The target is a C_GCAxxG_C_C family protein from Eubacteriales: MNIDKVEKAVDYKHNGCNCCQAVLMAFEDELELSAEQLKTLGSGFGAGMGCMEATCGALIGANMILGMKNNTGTPTGPKSRQLLNDFKAACGATICKDLKGLGTGKVLCECDDCVRNAVRALLD

The starting design is an 89-residue minibinder: SEEELEEEEENARAEHPLRMMEKEMSELYAMIAAGKSRENIRDAAEEVITILEVIKEYIEKNMSTEAARDVLAEVDERLAELREFLASQ

Computed backbone of the complex, before any changes:
């Protein structure tokens, strides 16, 4: 079975979803929430919670999936820390404005790649 | 002169917010050209408005040159365009 969640999330990003919604929707078939519920949960996390000052919405979406899929009885916190570290290593930052280069003039990671890297970090 | 150097530096700083806006607008126009659903285009346009409002606030707080005011005028024009577009939907 060959599943390309990475590009599915990018496709959602280009079809009206914000970064958080895009990551969540790519995993709809593996989650017990409806498409409507996933879009609702992710709705407030686009553009760094609407101000670019918050964590990238793609990373937030991946972390929500991580929590929803943790059926192992092991703590989620260490897995969440690894997810964030992997994302940061790939993208260069975690905060929306830093990734987009607002203020610095230097884009560290374009939004499509942030989505890709969040999904990759979740699947690894 | 020092005044000329400071103006050139702020002009260069104004380029990045302008490019951010242009990228967001280009992506929205591409969705429209591709015939994406009305709901998806509306959702995307609302996200772009949010982004442009953040860009506008950043420029207003951090920049004061004529170049920055020119970028603000372009941002305001795109915001008006988007709001008219949404009102017509």

The site is mostly loop, in three patches of the target: His14 to Asn18, Gly46 to Met52, and Lys100 to Glu110. The binder meets it with two helices and the loop between them.

Every structure and outcome here is computed, and nothing is measured in a lab. Each mutant is built from and compared with the reference, the best design so far. Edited residues belong to the binder, and the partners named for them belong to the target.

Q: On helix 2, Ala44 grazes Gly16, and Val54 rests on Cys51 and Met52. Does A44L+V54P affect predicted binding?

A: It seems to: binding weakens sharply. Leu44 finds no lasting partner, while Pro54 keeps valine's contacts. Proline lacks a backbone NH and may distort the helix, though either edit could contribute.

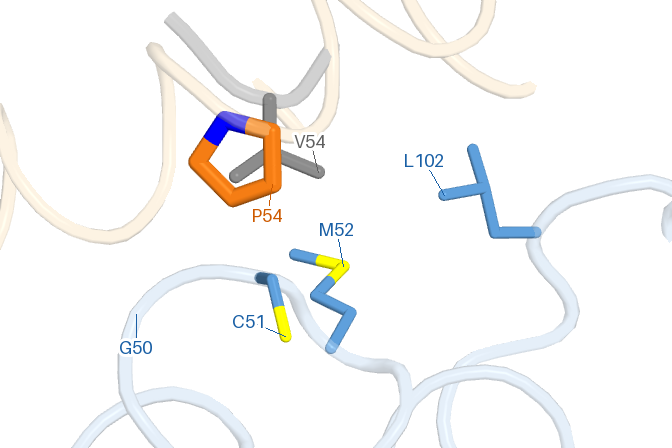
V54P beside target Cys51 and Met52, with the old side chain gray, the new one orange and target residues blue. In every panel, a dashed line is a polar contact in that particular model; a bond that most other predictions lack is treated as absent in the text.

Q: Glu47 touches Gly46 and hydrogen-bonds to the Ala47 backbone, while Val54 sits on Cys51 and Met52. Is E47K+V54L predicted to help, or is it a liability?

A: It's a severe liability in the prediction. The mutant cannot be placed reliably on the target, so no contacts explain it. Charge reversal or crowding could be responsible.

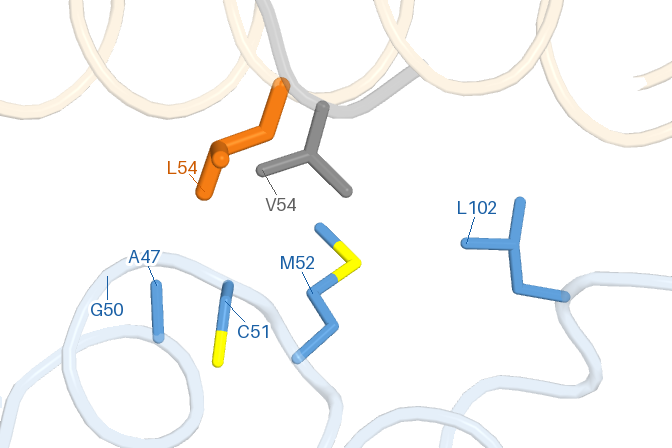
V54L near target Gly50, Cys51 and Met52.

Q: Glu47 bonds to the Ala47 backbone, and Ile51, one turn along, leans on Met52. After E47N+I51E, is the binder expected to bind more or less avidly?

A: More avidly, it seems, and this becomes the reference. Asn47 hydrogen-bonds to the Gly16 backbone, and Glu51 lies against Ala47 and Met52 while forming a salt bridge with Lys100. Both new polar contacts plausibly help, although binder Lys23 loses its bridge to Glu110.

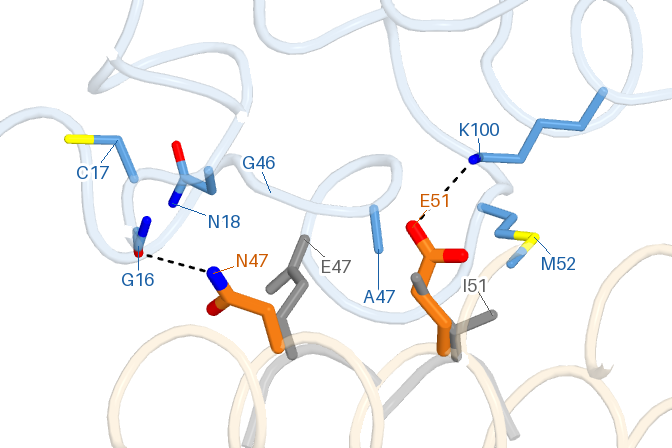
I51E and E47N with target Gly16, Ala47, Met52 and Lys100.

Q: Tyr58 on helix 2 covers Leu102 and Gly103, and loop residue Thr65 has no regular partner. Does Y58H+T65P alter modelled binding?

A: It doesn't appear to. His58 reaches only Leu102, and Pro65 stays clear, so the Gly103 contact looks dispensable.

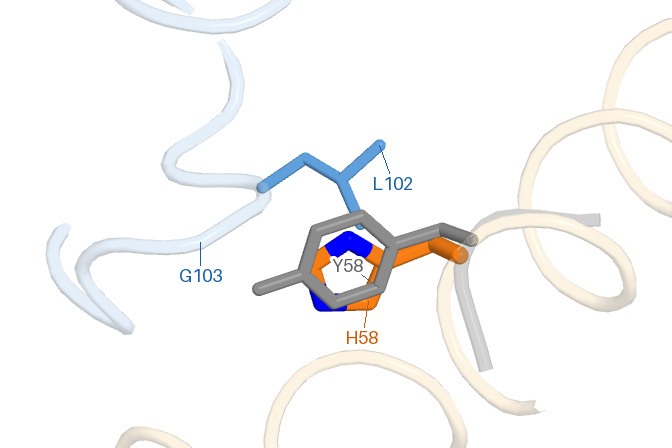
Y58H beside target Leu102 and Gly103.

Q: On helix 1, Met20 nestles against Met52, Lys100 and Leu102, and Met31 touches Asn15. Is M20N+M31I a predicted gain or a liability?

A: A major predicted liability. Asn20 loses all three partners, and Ile31 shifts to His14. A short polar side chain probably cannot fill methionine's greasy space, and the return of binder Lys23's salt bridge does not compensate.

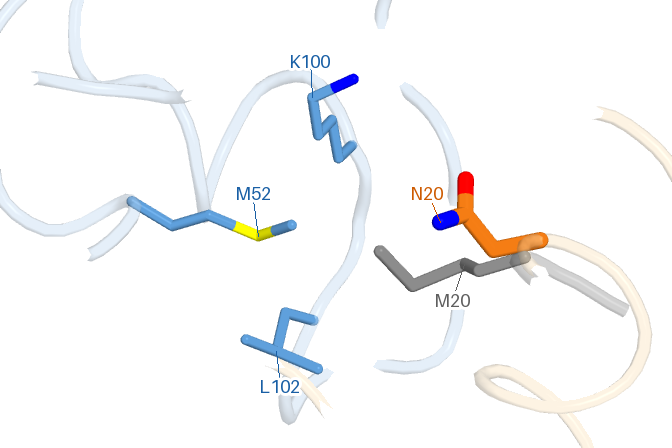
M20N with target Met52, Lys100 and Leu102.

Q: Glu27 on helix 1 brushes His14, and Ala44 brushes Gly16. After E27A+A44L, is modelled binding more or less avid?

A: Less avid, it seems. Ala27 loses touch, Leu44 gains nothing, and binder Lys36 stops packing against Asn15, though binder Lys23 regains its bridge. Both mutants carrying Leu44 fare worse, hinting that bulk is unwelcome there.

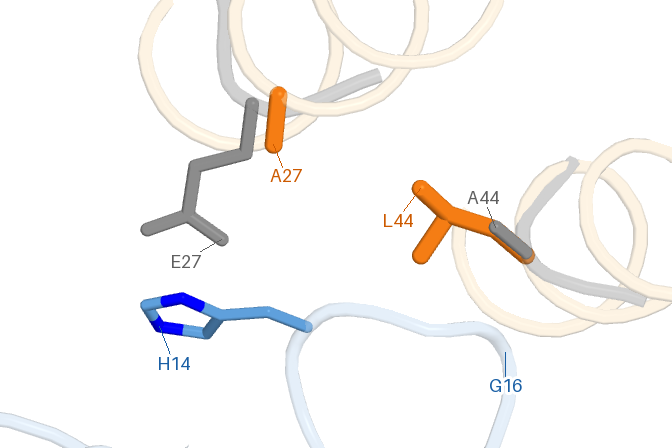
A44L and E27A near target His14 and Gly16.

Q: Lys23 on helix 1 just reaches Glu110, while Glu51 touches Ala47 and Met52 and pairs with Lys100. Does K23R+E51L affect predicted binding?

A: It seems to: binding weakens greatly. Arg23 remains marginal, Leu51 only skims Met52, and binder Met20 leaves Leu102. Losing the charge pair is the likeliest cause.

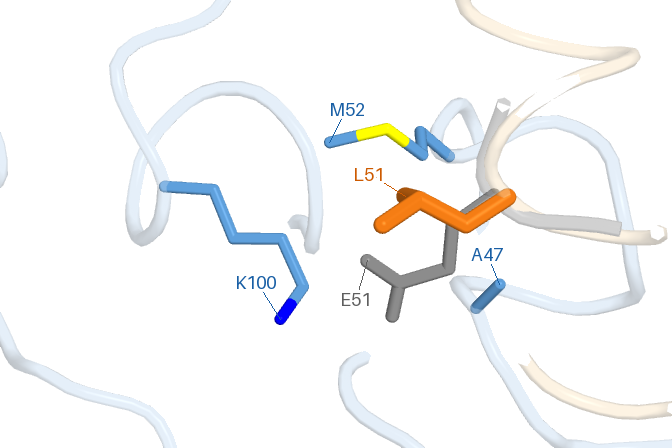
E51L with target Ala47, Met52 and Lys100.

Q: Glu51 bridges to Lys100, and Tyr58 spans Leu102 and Gly103. Should E51Y+Y58V improve computed binding, or is it a liability?

A: It's a large computed liability. Tyr51 touches Met52 and Lys100, Val58 keeps only Leu102, and binder His16 packs less fully. An uncharged ring probably cannot replace the carboxylate, and the smaller valine may add to the cost.

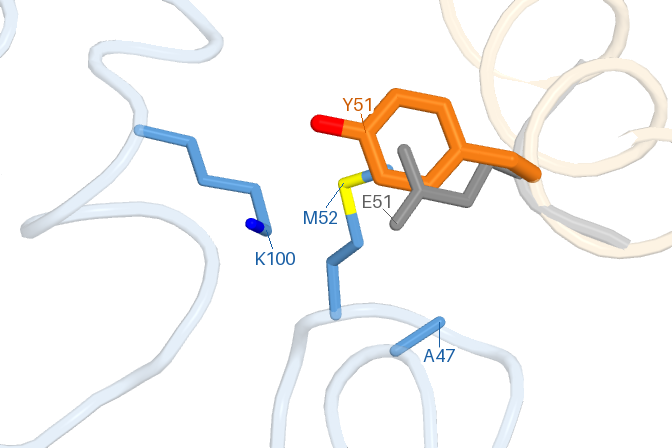
E51Y with target Ala47, Met52 and Lys100.

Q: Glu24 on helix 1 grazes Lys100, and Met31 rests on Asn15. After E24M+M31K, is binding predicted to be more or less avid?

A: Far less avid, it seems. Met24 has no stable contact, and Lys31 hydrogen-bonds to the His14 backbone. Binder Lys36 and Asn40 loosen their hold on Asn15, and binder Met20 leaves Leu102. These disturbances, or removing an acid near target Lys100, may outweigh the bonds gained.

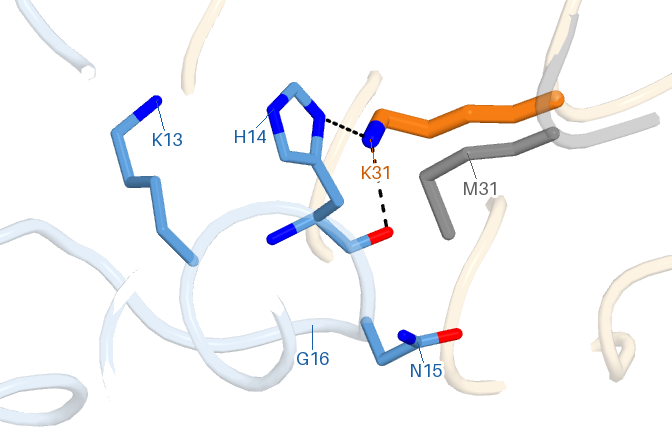
M31K beside target His14, Asn15 and Gly16.

Q: Asn47 bonds to the Gly16 backbone, and Val54 lies on Cys51 and Met52. Does N47S+V54T change modelled binding?

A: It seems to: binding falls steeply. Ser47 loses the bond, perhaps for lack of reach. Thr54 keeps valine's partners and adds a bond to the Gly50 backbone, but its hydroxyl may suit this nonpolar patch poorly.

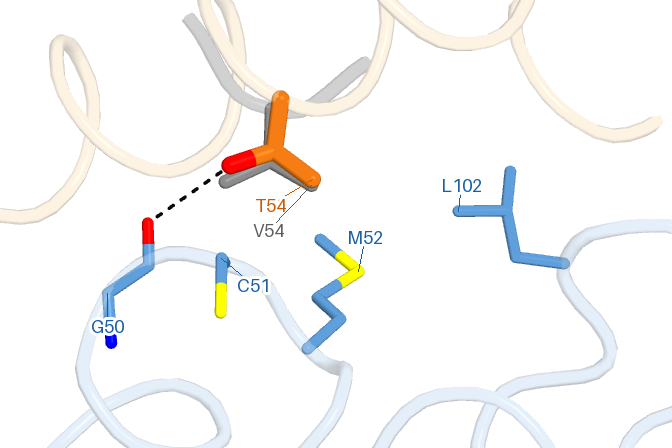
V54T with target Gly50, Cys51 and Met52.

Q: Lys23 skims Glu110, and Asn40 on helix 2 packs against Asn15 and bonds to its backbone. Is K23R+N40S a predicted improvement or a liability?

A: Neither; it's neutral in the prediction. Ser40 preserves both interactions, and Arg23 forms a salt bridge with Glu110 that seems to add little. This also points to E51L as the costly half of K23R+E51L.

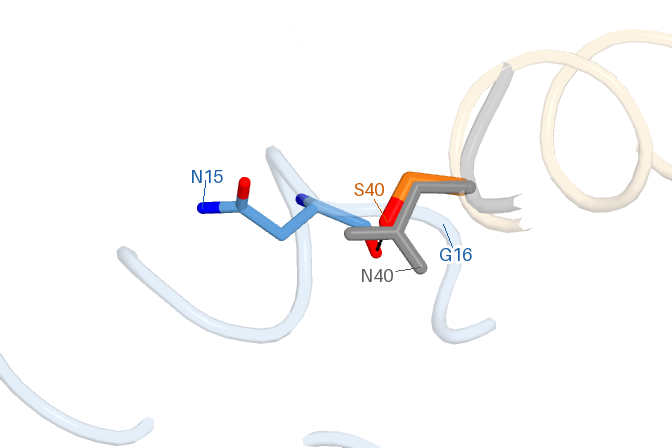
N40S beside target Asn15 and Gly16.

Q: Loop residue Lys36 touches and hydrogen-bonds to Asn15, and Tyr58 covers Leu102 and Gly103. After K36H+Y58W, is expected binding more or less avid?

A: Apparently neither; it looks unchanged. His36 and Trp58 keep the same contacts, and binder Arg13 settles on Gly103 and Thr104. Both positions seem to accept substitutes that do the same job.

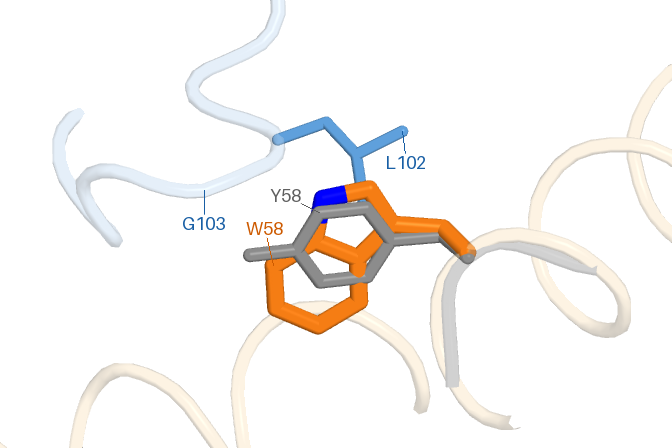
Y58W beside target Leu102 and Gly103.

Q: Asn40 bonds to the Asn15 backbone, and Glu51 pairs with Lys100. Does N40W+E51W affect computed binding?

A: It seems to: binding weakens badly. Trp40 loses the hydrogen bond. Trp51 reaches as far as Cys96 and Cys111 but makes no salt bridge, and binder Met20 pulls off Lys100 and Leu102. The bulky rings probably displace more useful contacts.

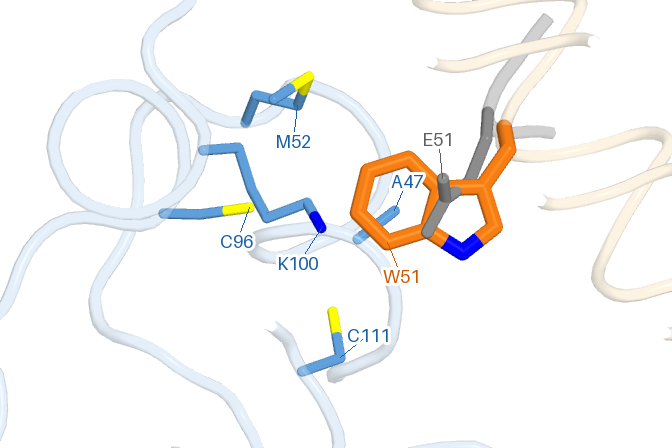
E51W among target Ala47, Met52, Cys96, Lys100 and Cys111.

Q: Glu51 lies on Ala47 and Met52 and bridges to Lys100, while Tyr58 covers Leu102 and Gly103. Is E51M+Y58V predicted to help, or is it a liability?

A: It's a heavy predicted liability. Met51 touches Met52 and Lys100, and Val58 only Leu102. Methionine offers a flexible chain without the charge, again suggesting that charge matters, though valine may share the blame.

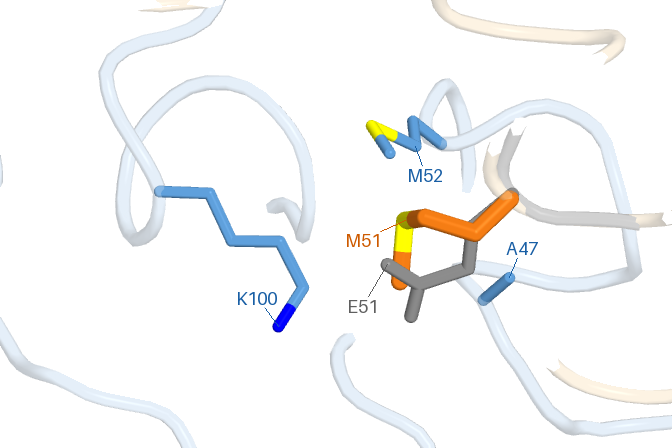
E51M with target Ala47, Met52 and Lys100.

Q: Pro17 on helix 1 has no consistent partner, and Tyr58 rests on Leu102 and Gly103. After P17Q+Y58H, is modelled binding more or less avid?

A: More avid, it seems, and this is the new reference. Gln17 hydrogen-bonds to the Leu102 backbone, His58 stays on Leu102, and binder Arg13 meets Thr104. Since Y58H+T65P is neutral, glutamine is the likelier source of the gain.

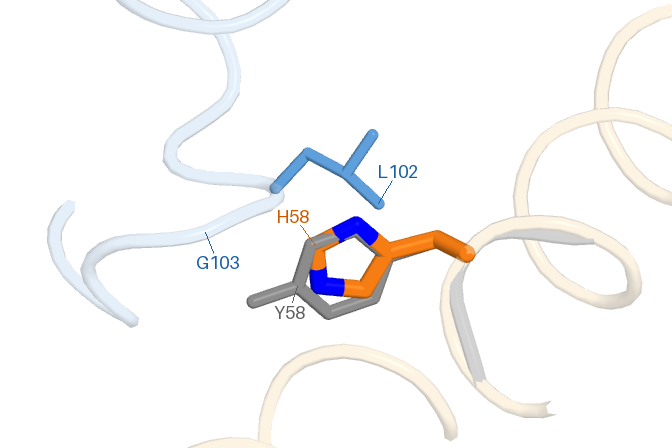
Y58H next to target Leu102 and Gly103.

Q: Arg13 on helix 1 leans on Thr104, and Asp43 on helix 2 on Gly16. Does R13W+D43S affect predicted binding?

A: It seems to: binding drops sharply. The binder shifts, and Trp13 takes over the backbone bonds to Lys100 and Gly101 from binder His16. Ser43 still touches Gly16, so displacement of the histidine is the likelier problem.

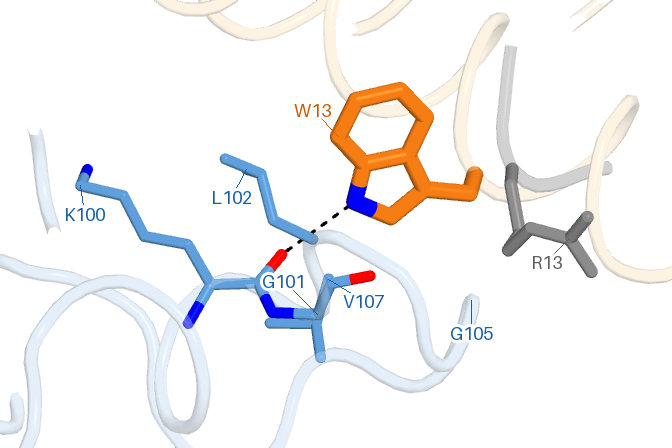
R13W with target Lys100, Gly101, Leu102 and Gly105, the old binder overlaid on the new pose.

Q: Met31 touches Asn15, and Glu39 on helix 2 makes no steady contact. Is M31I+E39Q a computed gain or a liability?

A: Neither; it comes out neutral. Ile31 moves to His14, and Gln39 stays free. This tolerance suggests that M20N drives the loss in M20N+M31I.

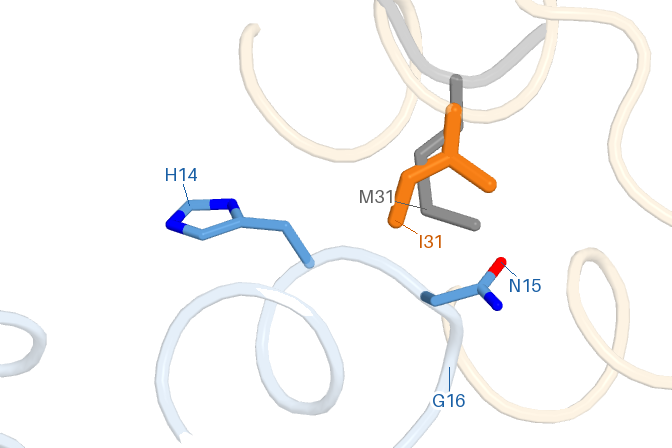
M31I beside target His14, Asn15 and Gly16.

Q: Asp43 rests on Gly16, and His58 on Leu102. After D43S+H58Y, is predicted binding more or less avid?

A: Apparently neither; it looks much the same. Ser43 keeps its contact, and Tyr58 regains Gly103. That supports the inferred roles of Gln17 in the earlier gain and Trp13 in the earlier loss.

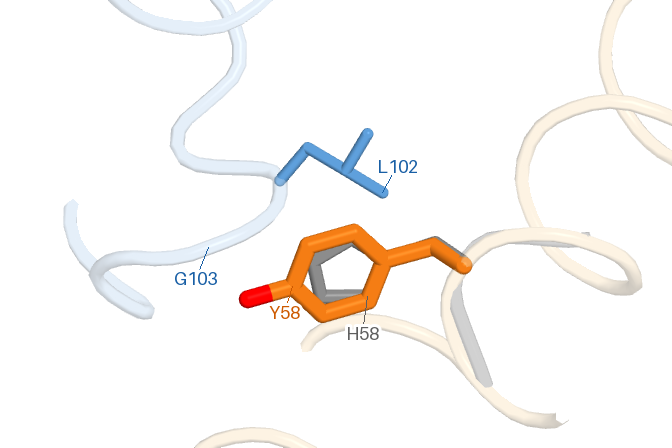
H58Y beside target Leu102 and Gly103.

Q: Asn47 bonds to the Gly16 backbone, and His58 touches Leu102. Does N47Q+H58L change modelled binding?

A: It seems to: binding weakens greatly. Gln47 keeps its bond and adds another to the Asn18 backbone, and Leu58 stays on Leu102, but binder Arg13 and Glu27 lose their contacts. The longer amide or the missing ring may unsettle the fit; the contacts don't say which.

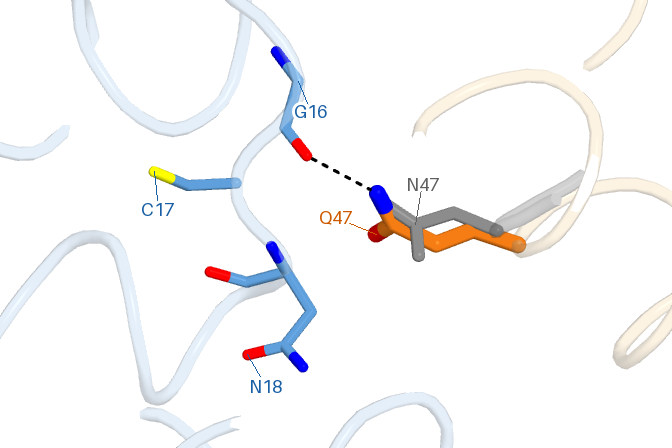
N47Q with target Gly16, Cys17 and Asn18.

The best design carries P17Q+E47N+I51E+Y58H, and it is predicted to bind better than the start, with a confidently modelled interface: SEEELEEEEENARAEHQLRMMEKEMSELYAMIAAGKSRENIRDAAENVITELEVIKEHIEKNMSTEAARDVLAEVDERLAELREFLASQ

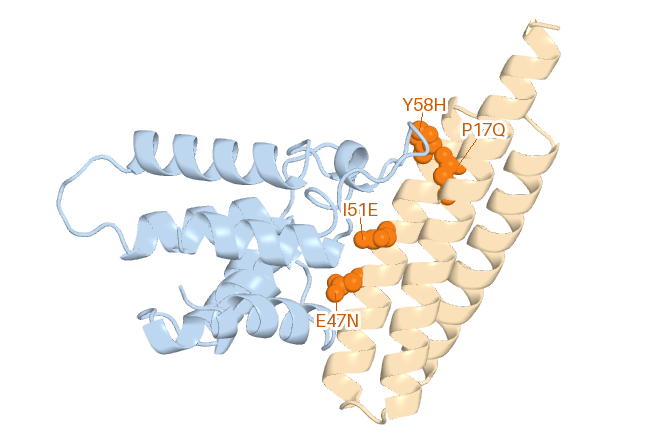
The final complex, with the target pale blue, the binder pale orange and side chains that differ from the start as orange spheres.

The predictions favor a binder that offers polar partners to this target's loop backbones: His16 for target Lys100 and Gly101, Gln17 for target Leu102, and Asn47 for target Gly16. Around target Met52 they favor binder Met20 and Val54 for nonpolar packing, with Glu51 supplying a negative charge for target Lys100.

Binder position 58 does well with a ring, whether His, Tyr or Trp, against target Leu102. Near target Asn15, they accept Met or Ile at binder position 31, Lys or His at 36, and Asn or Ser at 40. A salt bridge to target Glu110 appears optional.

They disfavor uncharged replacements for binder Glu51, a short polar residue at 20, the tested substitutes at 54 and for Asn47, Lys at 31, Val or Leu at 58, and bulk at 13, 40 or 44. Because all edits come in pairs, these single-position preferences remain inferences.